# A helical minibinder on an arginine-rich face of a DNA-binding protein

The surface covered here is a patch of helices and connecting loops on a DNA-binding protein from Pseudomonadota. It is crowded with arginines, with serines, a glutamine and a tyrosine among them, so it offers positive charge, hydrogen-bonding groups and an aromatic ring. The binder is an 88-residue helical minibinder. The verdicts below, like the structures, are computed predictions about the interface, not measured affinities.

Target: MTDVNDTGFAQRLRDLRRQKGLSQSELGKLAELHYTHIGRFERGTSRPGGDTLKRLADALDVTGDYLLEGATNEAAKARFEDRELLRQFQEVEQLPDEDKEVIKKLLDAFLTKKQLQALAK

Starting design: SEEKKVLKYLKKLHDKYDRAIIAPDQKDYKNPEIAIKIYEEQIKELKKLLKKLNKKGGFPEAIEHAEDQLEYAKDWRKEALEFKKKNQ

The two are predicted to dock like this:
């Protein structure tokens, strides 16, 4: 009987490893694990303990919560240093499509202006 | 020992196929037919090795590692086939 958590964790681990271009041997080296353990984790036949999970998450530049539970925005949370900005984007996502388009246009205009200002130096 | 040599060979074999699968042209199954062929080749090599090890005897750890790799390759070959069906 397959555990749903095992399947989700296993697939997220493999997908993240492949996205970073890491072999199982390379990920094992970064996380201080033998490559056969990575293989078992990715098959869902074994689960990492807390310390091992943290090392895997650190090696993959994500949170341990994302590896364990997944979430549509957990990888984005790991990369945002400005939590208020992240919260604001999450609120924008819930707006009607018309309002989201206005915000997208404003953001694009502002970022374009900043890029042009940097080039004028 | 002879088993340690087999274990070293198994790691080299695993790394060969794993590197082929993570190549940029295989990421996110950009070409699932190539991924399927890589896994099929890996499965064939591992079955051949397992047959030799089981016939000779005395390789319990190497057999365990080879079986782990075999089941890994089978699982992900199945996923690549399912991905191909969904995307033509």
């Amino acid at each position: 009987m397959t555990d749903v958590n095992d399947t989700g964790f296993a697939q997220r681990l493999r997908d993240l490893r492949r996205q970073k271009g890491l072999s199982q041997s390379e990920l094992g080296k970064l996380a201080e694990l033998h490559y056969t353990h990575i293989g078992r984790f990715e098959r869902g036949t074994s689960r990492p303990g807390g310390d091992t999970l943290k090392r895997l998450a650190d090696a993959l530049d994500v949170t341990g919560d994302y590896l364990l539970e997944g979430a549509t925005n957990e990888a984005a949370k790991a990369r945002f240093e400005d939590r208020e900005l992240l919260r604001q984007f999450q609120e924008v996502e819930q707006l009607p499509d018309e309002d989201k388009e206005v915000i997208k246009k404003l953001l694009d205009a502002f970022l374009t202006k900043k890029q042009l200002q940097a080039l004028a130096k | 020992s002879e088993e340690k040599k087999v274990l070293k060979y198994l790691k080299k074999l695993h790394d060969k196929y794993d590197r082929a699968i993570i190549a940029p042209d295989q990421k996110d199954y950009k070409n699932p037919e190539i991924a399927i062929k890589i896994y099929e080749e890996q499965i064939k090599e591992l079955k051949k090795l397992l047959k030799k090890l089981n016939k000779k005897g005395g390789f319990p750890e190497a057999i365990e590692h080879a079986e782990d790799q075999l089941e890994y390759a089978k699982d992900w070959r199945k996923e690549a086939l399912e991905f191909k069906k969904k995307n033509q």

In the starting model, binder helix 1 runs along the target's S23, Q24 and S25, while binder helix 3 faces R14, R40 and R43. This design is the first template. Each mutant is compared with the current template, which changes only when a mutant is predicted to be better.

## Q26D

Q: What happens when Q26, in the loop after helix 1, becomes aspartate?

A: The mutant is a poorer predicted binder, and the template stays. Q26 uses its backbone, not its side chain, to hydrogen-bond the target's R18. With D26 the model settles on no reliable placement, so its contacts cannot be read. An acid near an arginine might look attractive, and the known contacts do not explain the loss.

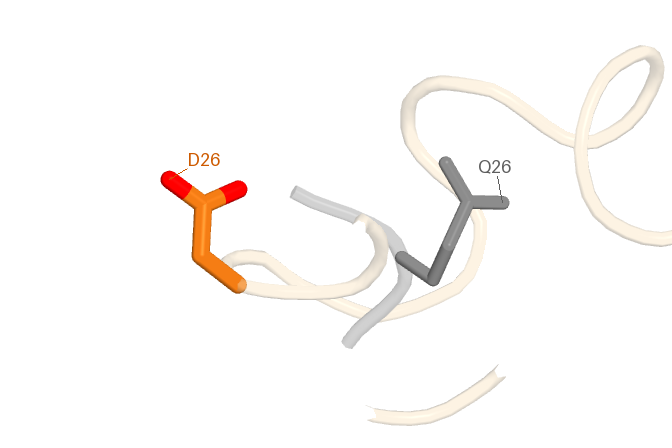
Q26D, with the mutant laid onto the earlier pose: old side chain gray, new one orange; target residues would be blue, but none is close enough to be drawn. Dashes in these pictures mark polar contacts in a single prediction; the text counts only contacts that most of the models share.

## E71A and D75H

Q: What do two replacements on helix 3, E71A and D75H, do together?

A: Predicted binding is improved, and the double mutant becomes the template. A71 still rests against the target's R43, as E71 did, and H75 now lies against R43, where D75 made only marginal contact. An aromatic histidine may suit the arginine's long side chain, but the pair was not separated. Elsewhere, D25 gains a salt bridge with R18, and Q26 loses its backbone bond to R18.

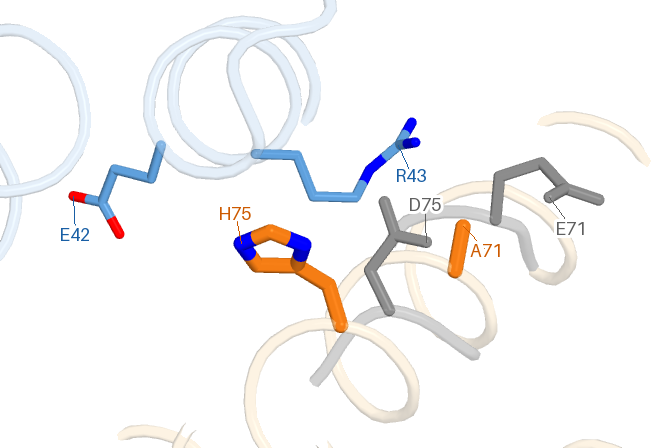
E71A and D75H beside the target's E42 and R43.

## D18Y, D25N and D28E

Q: Can helix 1 take D18Y while the following loop takes D25N and D28E?

A: The predicted effect is strongly negative, and the template is kept. D18 forms a salt bridge with the target's R17 and its side chain bonds to the backbone of Q24; D25 pairs with R18; D28 has no lasting contact. The mutant gives no dependable pose. Tyrosine and asparagine carry no negative charge, so lost pairing with the arginines is a plausible reason, though the three replacements came together.

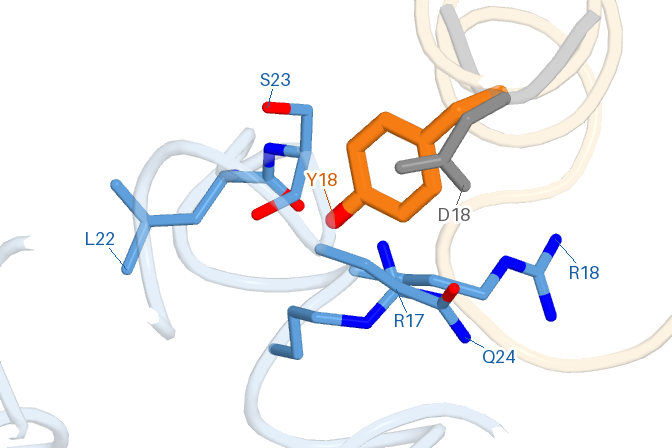
D18Y, with the mutant laid onto the earlier pose, near the target's R17, R18, L22, S23 and Q24.

## D28M and Y72P

Q: How does the template respond to D28M in the loop and Y72P on helix 3?

A: It is expected to become a much weaker binder, so neither replacement is carried forward. Y72 hydrogen-bonds the target's R14, R17, Q24 and E42 and also lies against G39 and R43, whereas D28 touches nothing steadily. No trustworthy pose emerges. Proline lacks tyrosine's ring and hydroxyl and tends to disrupt helices, which probably matters, but D28M was not tested apart from it.

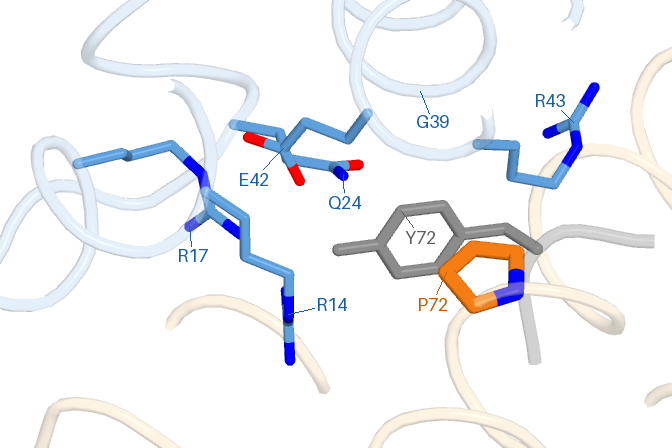
Y72P near the target's R14, R17, Q24, G39, E42 and R43.

## D15Q

Q: Does glutamine serve in place of D15 on helix 1?

A: Not according to the model: the replacement is predicted to be harmful, and the template stands. D15 hydrogen-bonds the target's S25, while Q15 hardly reaches it. W76 also loses its contacts with the target's Q11 and the backbone of E42, though Q69 gains contact with Y35. The weakened link to S25 may be part of the cost.

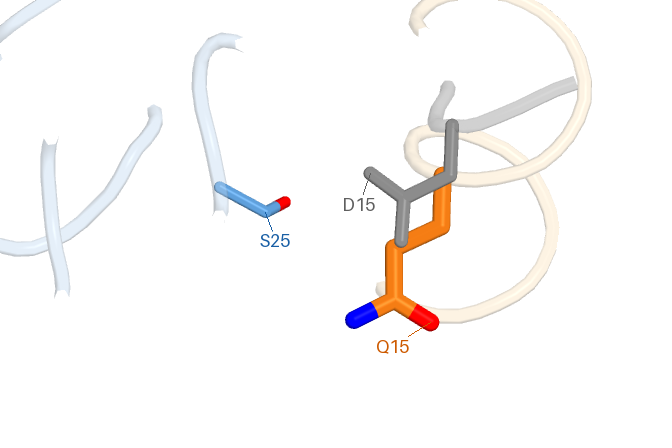
D15Q beside the target's S25.

## D18T

Q: What if D18 alone is replaced, this time by threonine?

A: This mutant is a far poorer predicted binder, leaving the template unchanged. D18 holds the target's R17 through a salt bridge, bonds to the backbone of Q24 and touches S23; T18 yields no reliable pose. Threonine is polar but uncharged, so it cannot replace the salt bridge. That loss is the likeliest reason, here with no other replacement to share the blame.

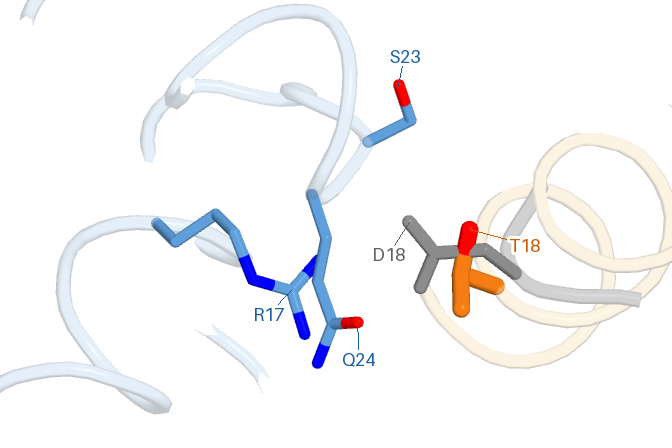
D18T near the target's R17, S23 and Q24.

## R19Q, E64I and D68S

Q: Can three charged residues, R19 on helix 1 and E64 and D68 on helix 3, give way to Q, I and S?

A: Predicted binding is greatly reduced, and the template remains. R19 pairs with the target's E26, E64 with R40, and D68 with both R40 and R43. None of the new side chains is charged, and the model finds no firm placement. Losing several charge pairs at once may be the trouble; the trio cannot show which one matters most.

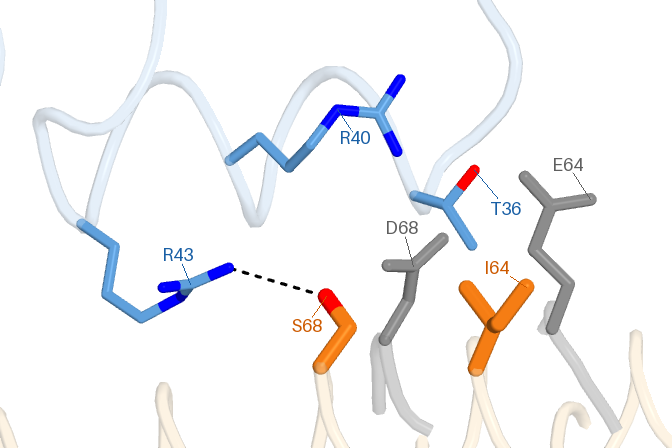
E64I and D68S near the target's T36, R40 and R43.

## H14N

Q: What does asparagine do at H14, on helix 1?

A: It is predicted to be very helpful, and N14 enters the template. Both side chains hydrogen-bond the target's Q24 and touch Y35, although N14 gives up some contact with Q24. D25 loses R18, and Y72 loses its packing against Q24. The contact list therefore does not explain so large a gain; a smaller polar side chain may simply fit better here.

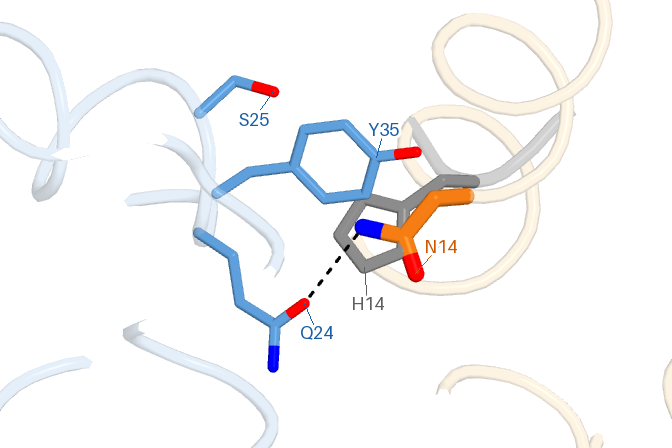
H14N near the target's Q24, S25 and Y35.

## I22L and Q26M

Q: Do I22L, at the end of helix 1, and Q26M, in the loop, shift the balance?

A: Predicted binding is essentially unchanged, so the template is retained. The binder's new L22 still lies against the target's R18 and S23 but leaves the target's own L22. M26 regains a backbone hydrogen bond to R18. Isoleucine and leucine are similar in size and greasiness, which fits the flat result.

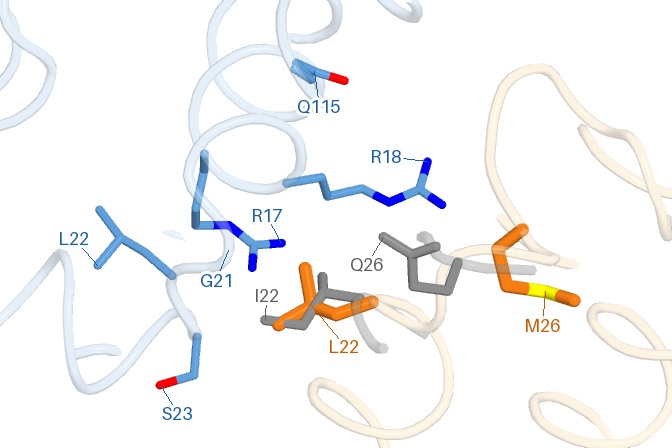
I22L and Q26M near the target's R17, R18, L22 and S23.

## K11E, Q69N and W76M

Q: How do K11E on helix 1 and Q69N and W76M on helix 3 work as a set?

A: The set is a better predicted binder and becomes the template. E11 keeps the contact with the target's Y35 and adds a hydrogen bond to S25. N69 keeps its bond to Y35 and now packs there too. M76 stays on R14 but loses Q11 and the backbone of E42. D15 switches from S25 to S23, and Y39 from R14 to R18. E11's new bond may help, but no replacement was isolated.

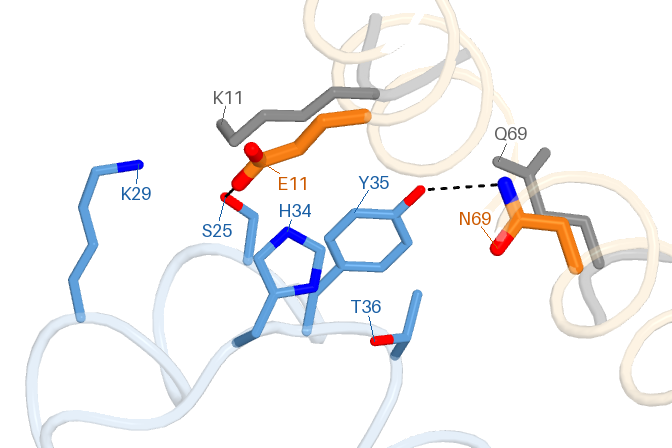
K11E and Q69N near the target's S25, K29, H34, Y35 and T36.

## M76Q

Q: Is a polar side chain preferable to M76 on helix 3?

A: The replacement is predicted to be harmless but no gain, and M76 stays. Methionine rests against the target's R14; Q76 instead hydrogen-bonds R14 and R18, and Y72 adds bonds to R17 and R18. The new polar contacts may be offset by the loss of methionine's greasy one.

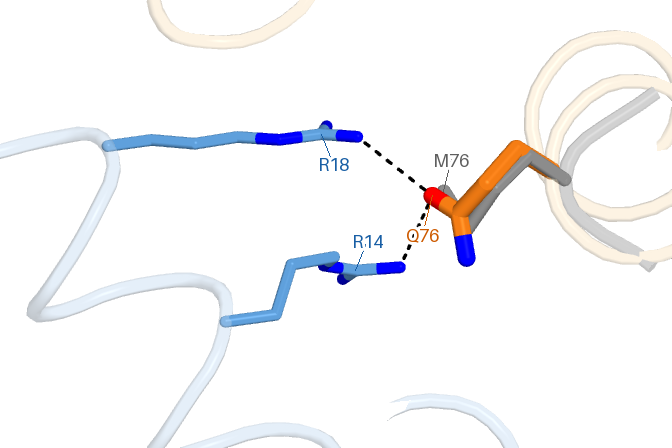
M76Q beside the target's R14 and R18.

## L10F, D15E and A71I

Q: What follows from enlarging three side chains at once, with L10F, D15E and A71I?

A: The mutant is expected to be a far weaker binder, and the template holds. F10, like L10, only grazes the target's Y35, and I71 still meets R43. E15 keeps the bond to S23 but brings its negative charge close to the target's E26. That repulsion may contribute, though the other two replacements could matter as well.

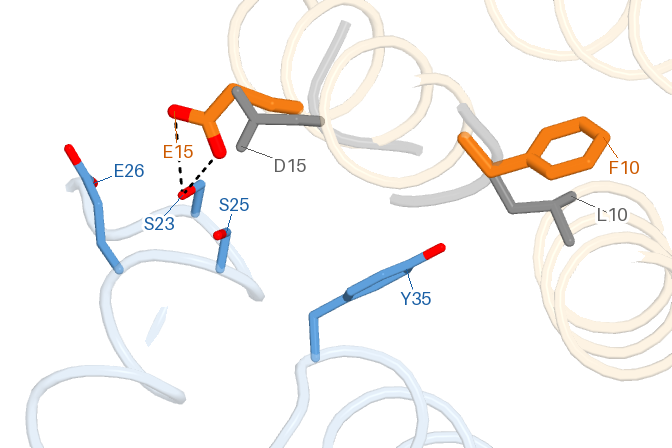
L10F and D15E near the target's S23, S25, E26 and Y35.

## D25L

Q: Does D25, in the loop, need its charge in the current template?

A: Apparently not: the predicted effect is neutral, and the template is left as it is. Neither D25 nor L25 keeps a lasting contact with the target, which fits the lack of change.

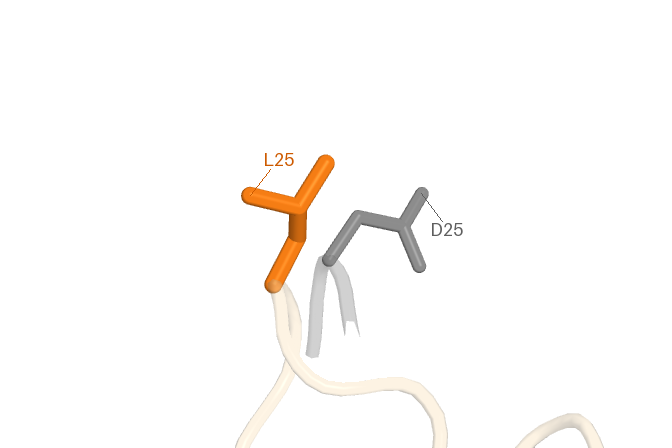
D25L, with no target residue close enough to be drawn.

## D25L and Q26R

Q: And if D25L is joined by Q26R?

A: The pair is about as good a predicted binder as the template, which is not replaced. L25 now lies against the target's R18, and R26 just grazes Q19, while I22 loses L22 of the target. Small gains and losses may cancel at this edge.

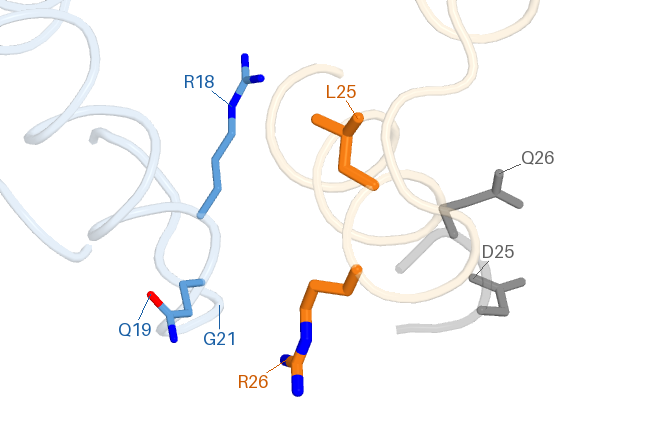
D25L and Q26R, with the old binder laid onto the new pose, near the target's R18, Q19 and G21.

## D68W and A71D

Q: Can helix 3 exchange its acid at 68 for tryptophan while gaining one at 71?

A: Predicted binding stays level, and the template is kept. D68's salt bridges with the target's R40 and R43 disappear; W68 lies against T36 and R40, and D71 forms its own salt bridge with R43. Y72 loses contact with Q24 and R43. The acid at 71 may compensate for the one lost at 68.

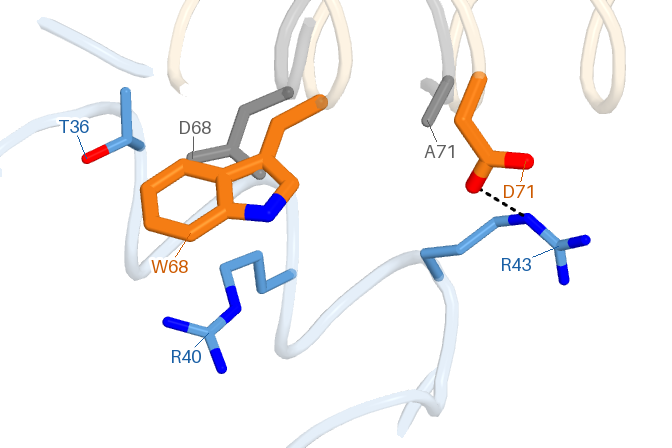
D68W and A71D near the target's T36, R40 and R43.

## I21E, H65N and A80Y

Q: What do I21E on helix 1 and H65N and A80Y on helix 3 add?

A: Nothing overall: the trio is predicted to be harmless, and the template again stays. E21 makes a salt bridge with the target's R18, N65 stays against T36 as H65 did, and Y80 hydrogen-bonds R18. Y39, however, loses its own bond to R18, so the new contacts may partly replace an old one.

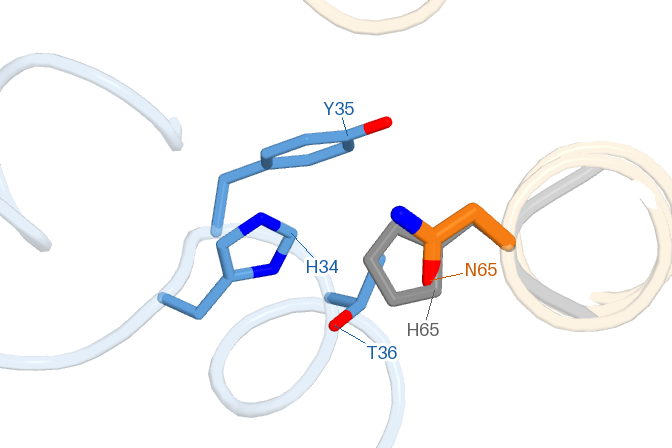
H65N near the target's H34, Y35 and T36.

## The overall best

The best design is the template formed by K11E, Q69N and W76M, which also carries H14N, E71A and D75H. It is a far better predicted binder than the starting design.

Final design: SEEKKVLKYLEKLNDKYDRAIIAPDQKDYKNPEIAIKIYEEQIKELKKLLKKLNKKGGFPEAIEHAEDNLAYAKHMRKEALEFKKKNQ

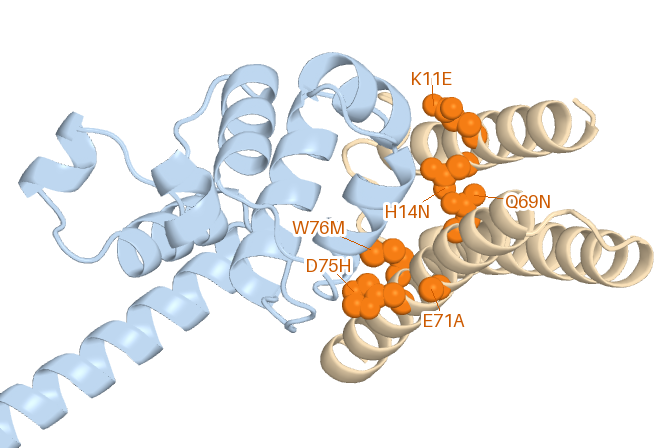
The whole final complex, target pale blue and binder pale orange, with side chains that differ from the start as orange spheres.

## What this target wants from a binder

The predictions favor acids facing the target's arginines. D18 is the clearest case: both uncharged replacements, tyrosine in a group and threonine alone, are strongly unfavorable. At 15 they favor aspartate; glutamine is worse, and glutamate appears only in a failing trio. D68 is less certain, since its loss is tolerated when an acid arrives at 71.

Near Q24, S25 and Y35, the predictions favor compact or hydrogen-bonding polar side chains: N14 on its own evidence, E11 and N69 only as part of a set. On helix 3, Y72 reaches several target residues, and proline there is best avoided, though its test included a second replacement. A71 and H75 suit R43 as a pair, while position 76 accepts methionine or glutamine.

The loop at 25 and 26 looks more forgiving in the later templates, yet Q26D was unfavorable in the first. What to avoid is stripping away several charges together, or placing an acid close to the target's E26.